Side-chain edits in a nanobody against a phage protein

The target was a phage protein with this sequence: MSKENKVITLIVGENEITFEPNIVAYNSMINDMAMDNKVVPIVTYLRRIVQPASKSILDEWLKIPGAAMQIVEKVNAEYAPKLEIEIKN

The starting nanobody, numbered sequentially along its chain, was: EVQLVESGGGLVQPGRSLTLSCAASGSITDRNIMGWYRQAPGKQRELVAAIYLSKTKYADSVKGRFTISRDNAKNSIYLQMNSLRPEDTALYYCARDKGLFSDDYYWGQGTQVTVSS

All structures and binding outcomes described here were predicted from models of the complex, and none was measured.

The first candidate, Asp97Glu/Ser102Lys, came out far behind the starting nanobody in the prediction. Both CDR3 residues had held target Lys38, Asp97 through a salt bridge and Ser102 through a backbone hydrogen bond. The candidate could not be placed reliably on the target. A longer acid or a new positive charge beside Lys38 may have upset the arrangement.

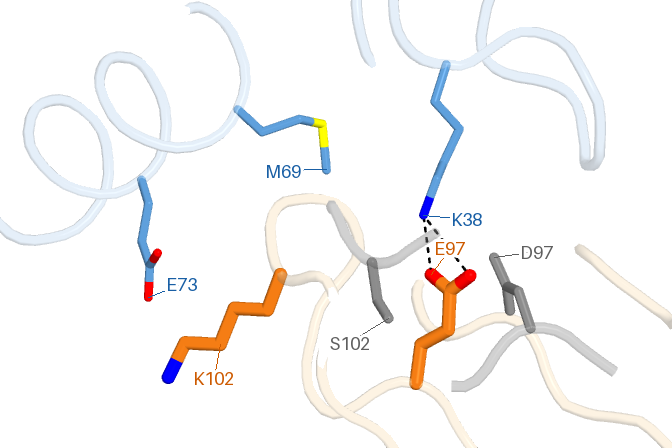
Asp97Glu/Ser102Lys near target Lys38, Met69 and Glu73, with old side chains gray, new ones orange and target residues blue. Dashes in these pictures mark polar contacts in a single prediction; the text follows the consensus of the predictions, so the two can differ.

Ala95Val/Leu100Gln, also in CDR3, left the modelled interface about level and was not kept. Gln100 preserved the backbone hydrogen bond to target Lys38 but gave up leucine's packing on target Ile30 and Met33. Val95 reached target Met35 better than alanine had, so gains and losses may have cancelled.

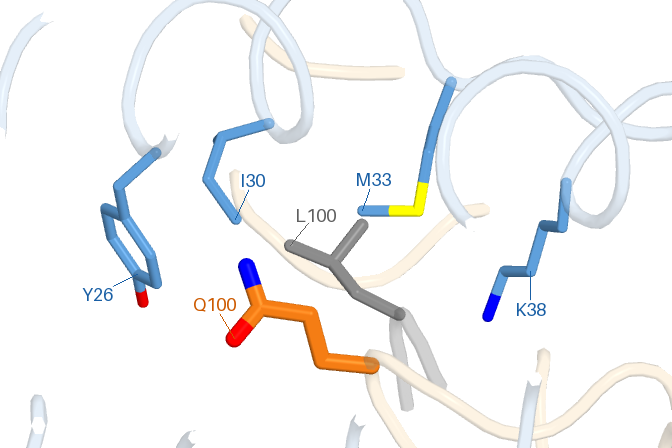
Leu100Gln beside target Tyr26, Ile30, Met33 and Lys38.

With Tyr52Ile/Ala95Thr, the nanobody was expected to be a much weaker binder. Tyr52 in CDR2 had packed on target Met33 and hydrogen-bonded to the backbone of target Ile30, while Ala95 only grazed target Met35. No dependable binding orientation emerged to show which edit was responsible.

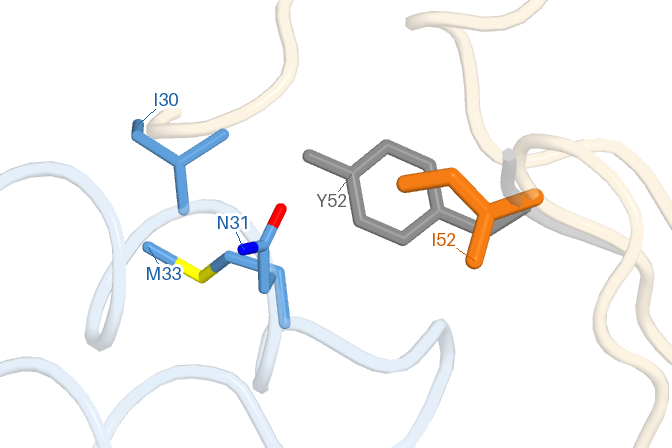
Tyr52Ile, overlaid on the parent's pose, near target Ile30, Asn31 and Met33.

Ala50Phe/Phe101Trp came out ahead in the prediction and became the parent sequence. In CDR2, Phe50 covered target Ala34 as well as the Met35 that alanine had touched. In CDR3, Trp101 kept phenylalanine's contacts with target Met29, Ile30, Met33 and Val72, and exchanged Ile42 for Glu73 and Asn76. Both larger side chains plausibly buried more surface, although their contributions could not be separated.

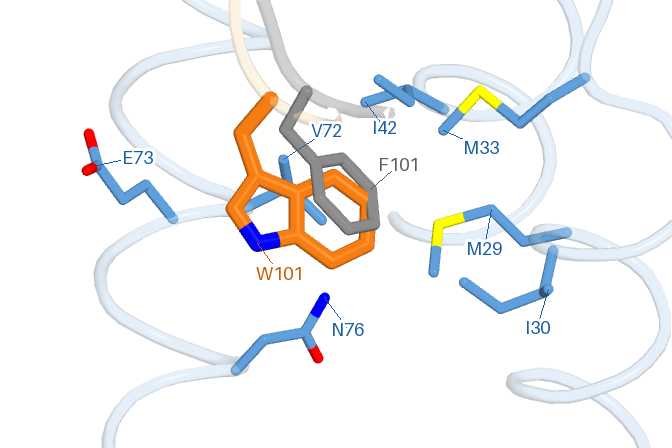
Phe101Trp among target Met29, Ile30, Met33, Ile42, Val72, Glu73 and Asn76.

Under Phe50Ala/Tyr52Leu, the modelled interface deteriorated. Ala50 no longer reached target Ala34, and Leu52 lost tyrosine's hydrogen bond and most of its packing on target Ile30 and Met33. Removing two rings together probably left CDR2 with too little contact.

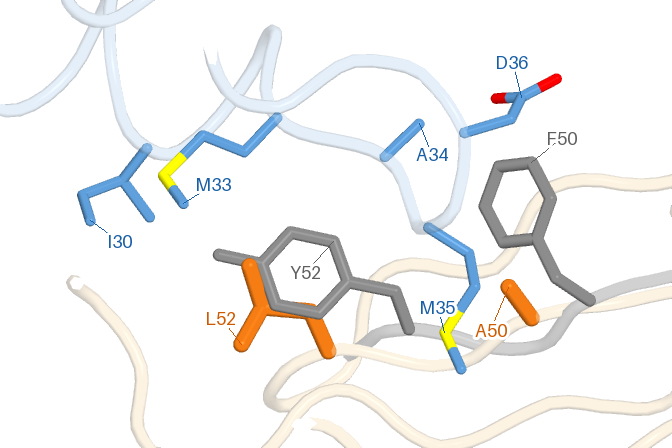
Phe50Ala/Tyr52Leu facing target Ile30, Met33, Ala34, Met35 and Asp36.

Gly35Leu/Gly99Trp was expected to be a far weaker binder. Gly35 in CDR1 had lain at the edge of target Met35, and Gly99 in CDR3 had made a backbone hydrogen bond to target Lys38. The candidate settled into no trustworthy position on the target. Glycine has no side chain, so these sites may have lacked room for bulky replacements.

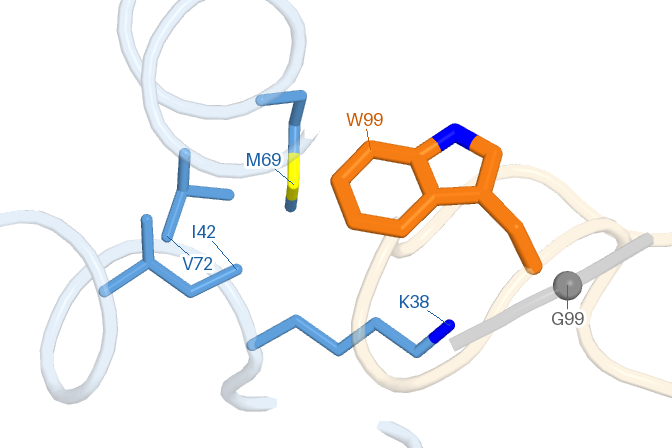
Gly99Trp, overlaid on the parent's pose, near target Lys38, Ile42, Met69 and Val72.

Trp101Met/Asp103Trp fell far behind the parent sequence in the prediction. Met101 rested against target Met29, Met33 and Ile42 but abandoned the helical residues Ile30, Val72, Glu73 and Asn76. Trp103 gained packing on target Val39 and Met69, so the likelier cost was replacing the broad ring at 101 with a thin, flexible chain.

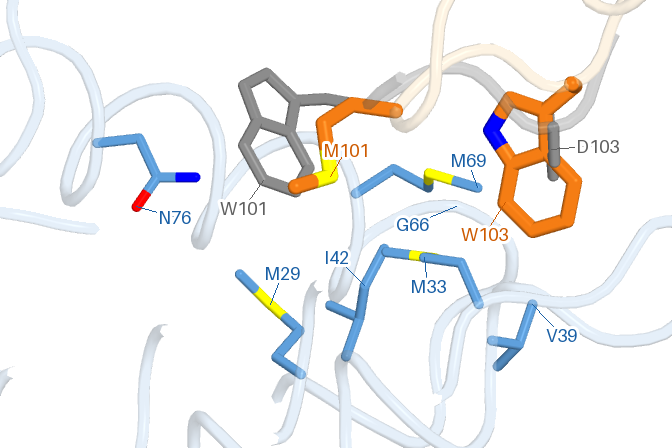
Trp101Met/Asp103Trp with target Met29, Met33, Val39, Ile42, Met69 and Asn76.

Tyr52Leu/Asp103Leu was expected to be a stronger binder, and both edits were carried forward. Asp103 had merely brushed target Met69, whereas Leu103 nestled against target Lys38, Val39 and Met69, whose side chains offer plenty of nonpolar surface. Binder Arg31 gained a hydrogen bond to the target backbone at Ala80, as did binder Lys55 at Ile30 and Met33. Leu52 again made little contact, which suggested, without proving, that Leu103 supplied the benefit.

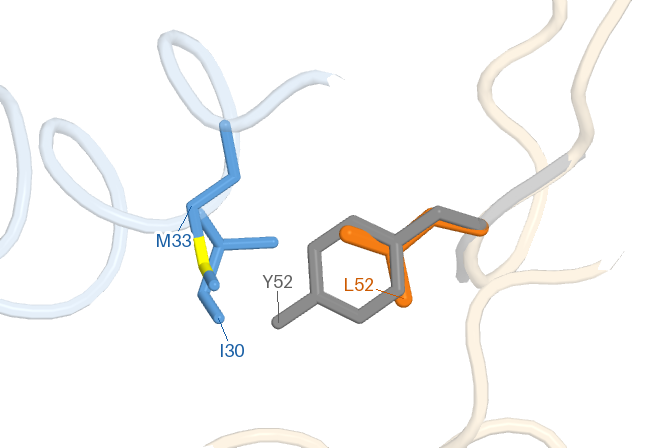
Tyr52Leu near target Ile30 and Met33, with the earlier binder overlaid on the candidate's pose.

The candidate Arg31Leu/Trp101Phe came out behind in the prediction. Leucine could not reproduce the hydrogen bonds from Arg31, in CDR1, to the backbone of target Ala80 and Pro81. The smaller ring of Phe101 also lost target Tyr26 and Glu73, both of which tryptophan reached in this parent. Either loss could have mattered.

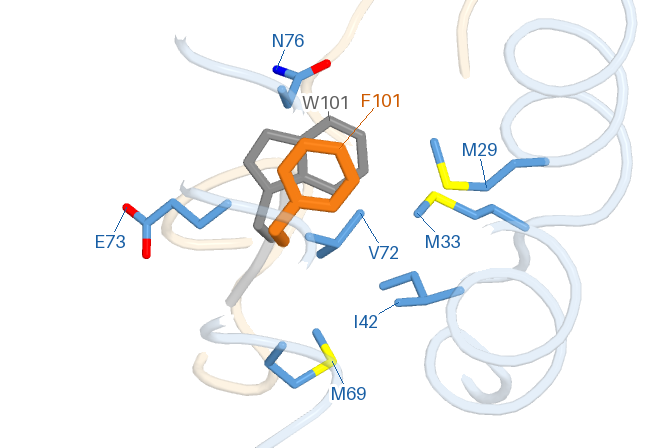
Trp101Phe among target Met29, Met33, Ile42, Met69, Val72, Glu73 and Asn76.

Ile33Phe/Met34Val improved the modelled interface and became the parent sequence. In CDR1, Phe33 retained isoleucine's packing on target Met35 and Lys38 and extended it to target Met33 and Ala34. Binder residue 34 scarcely met the target before or after. Wider coverage of the target loop was one possible explanation, but an indirect effect of Val34 could not be excluded.

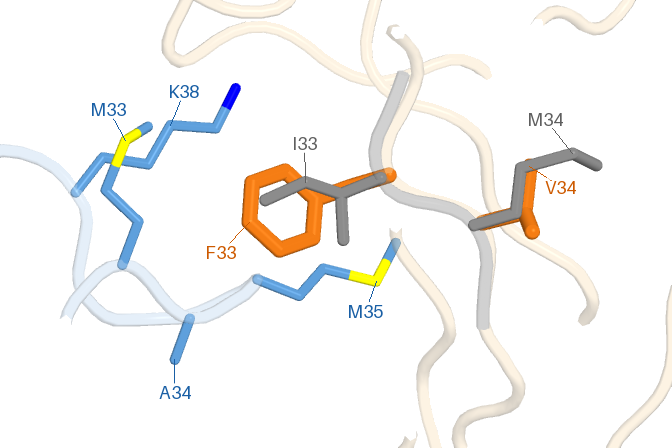
Ile33Phe/Met34Val beside target Met33, Ala34, Met35 and Lys38.

Restoring two starting residues through Leu52Tyr/Trp101Phe gave a weaker predicted binder. Tyr52 only grazed target Ile30 and did not recover its original hydrogen bond. Phe101 lost target Tyr26, Met33 and Glu73, and binder Arg31 let go of target Ala80. Tyrosine apparently offered too little to offset these losses.

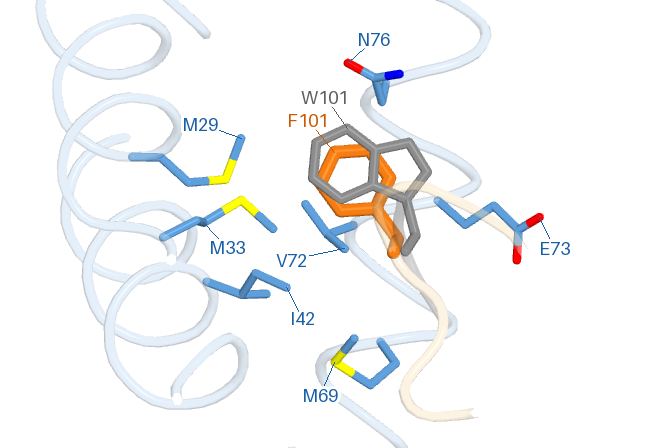
Trp101Phe amid target Met29, Met33, Ile42, Met69, Val72, Glu73 and Asn76.

For Arg31Lys/Arg96His, the modelled interface deteriorated. Lys31 made no lasting contact where arginine had bonded to the backbone of target Ala80, while CDR3 residue 96 stayed at the fringe of target Met35. Arginine's reach and multiple hydrogen-bond donors may have mattered more than its charge, though His96 could also have affected the loop.

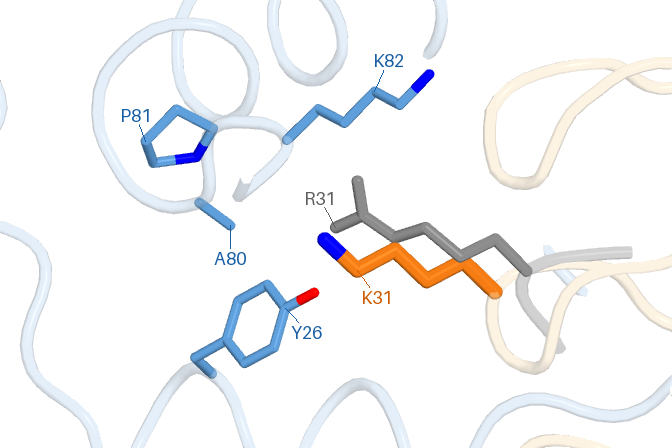
Arg31Lys near target Tyr26, Ala80, Pro81 and Lys82.

Phe33Ile/Phe50Ala was expected to be a weaker binder than the parent sequence. Both smaller side chains still touched target Met35, but neither reached target Ala34. A salt bridge appeared between binder Lys57 and target Asp36, yet it seemingly could not replace the lost packing.

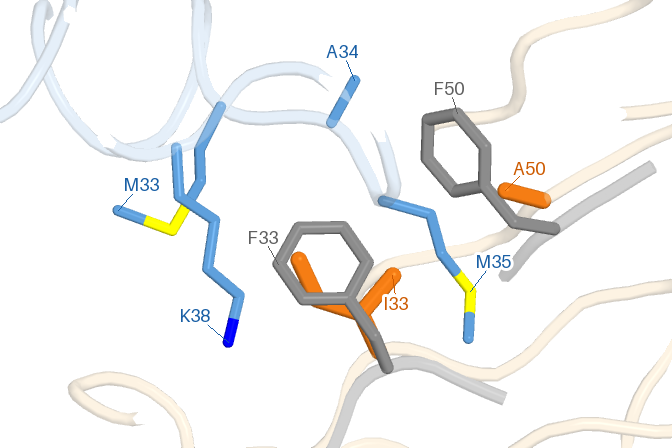
Phe33Ile/Phe50Ala around target Met33, Ala34, Met35 and Lys38.

Leu103Phe/Tyr105Lys fell behind in the prediction. Phe103 touched the same target residues as leucine. Lys105 in CDR3 still lay against target Met35 but lost tyrosine's hydrogen bond to its backbone, and binder Arg31 lost its bond to target Ala80. Those missing bonds were a plausible cause.

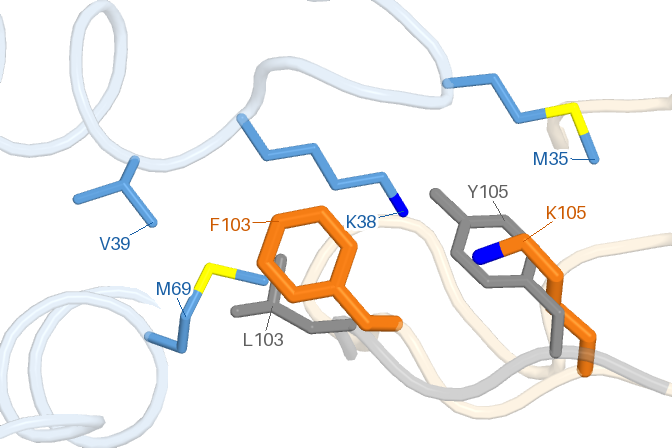
Leu103Phe/Tyr105Lys with target Met35, Lys38, Val39 and Met69.

Phe33Ile/Ser54Thr came out roughly even in the prediction, and the parent sequence was retained. Ile33 again lost target Ala34, while CDR2 residue 54 had no stable contact as either serine or threonine. Isoleucine thus appeared acceptable at 33, suggesting that Phe50Ala was the main cost in Phe33Ile/Phe50Ala.

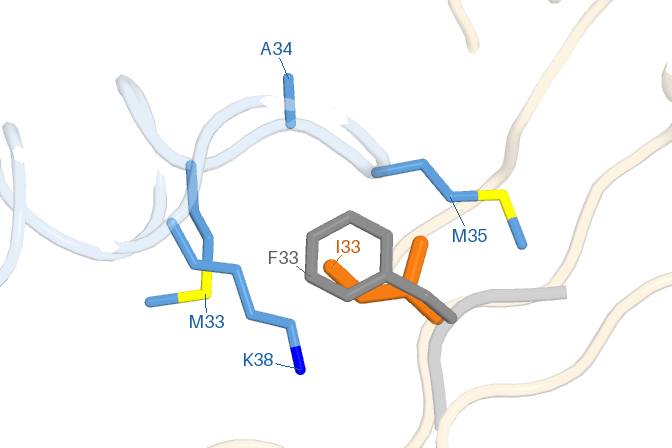
Phe33Ile next to target Met33, Ala34, Met35 and Lys38.

With Arg31Tyr/Phe33Arg, the modelled interface deteriorated sharply, and no reliable placement was found. The edits removed the arginine that bonded to target Ala80 and put a positive charge where phenylalanine had packed on target Met33, Ala34, Met35 and Lys38, a site unlikely to welcome it.

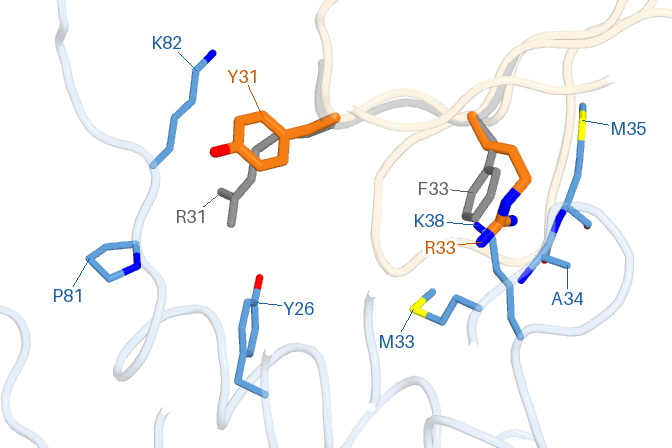
Arg31Tyr/Phe33Arg, overlaid on the parent's pose, near target Tyr26, Met33, Met35, Lys38 and Pro81.

Phe33Val/Trp101Phe was expected to be a far weaker binder. Val33 touched only target Met35, and Phe101 lost target Tyr26 and Glu73. Shrinking both side chains probably thinned the packing in two places at once.

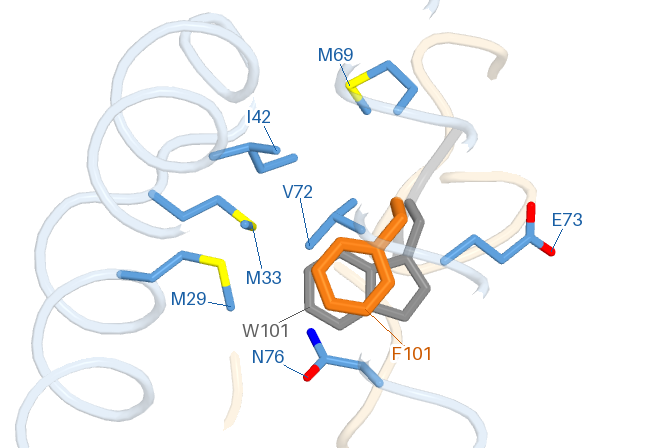
Trp101Phe surrounded by target Met29, Met33, Ile42, Met69, Val72, Glu73 and Asn76.

The best design carried Ile33Phe/Met34Val/Ala50Phe/Tyr52Leu/Phe101Trp/Asp103Leu and came out far ahead of the start in the prediction: EVQLVESGGGLVQPGRSLTLSCAASGSITDRNFVGWYRQAPGKQRELVAFILLSKTKYADSVKGRFTISRDNAKNSIYLQMNSLRPEDTALYYCARDKGLWSLDYYWGQGTQVTVSS

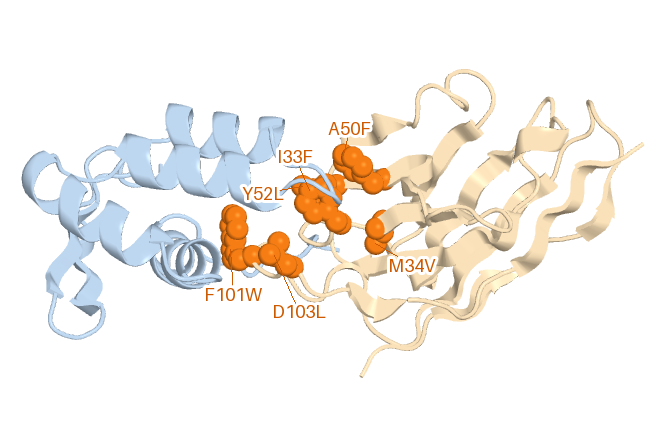
The final complex, with the target pale blue, the binder pale orange and the changed side chains as orange spheres.

The predictions favored large nonpolar side chains on two target surfaces. Binder Trp101 and Leu103 packed on the helices, while Phe50 and Phe33, where isoleucine also seemed acceptable, covered the loop around target Met35. They also favored keeping the salt bridge from binder Asp97 and the CDR3 backbone bonds to target Lys38, along with the hydrogen bonds from binder Arg31, Lys55 and Tyr105 to the target backbone. Although edits were always paired, the predictions argued against smaller residues at binder positions 50 and 101, positive charges at 33 and 102, and bulk at 35 and 99.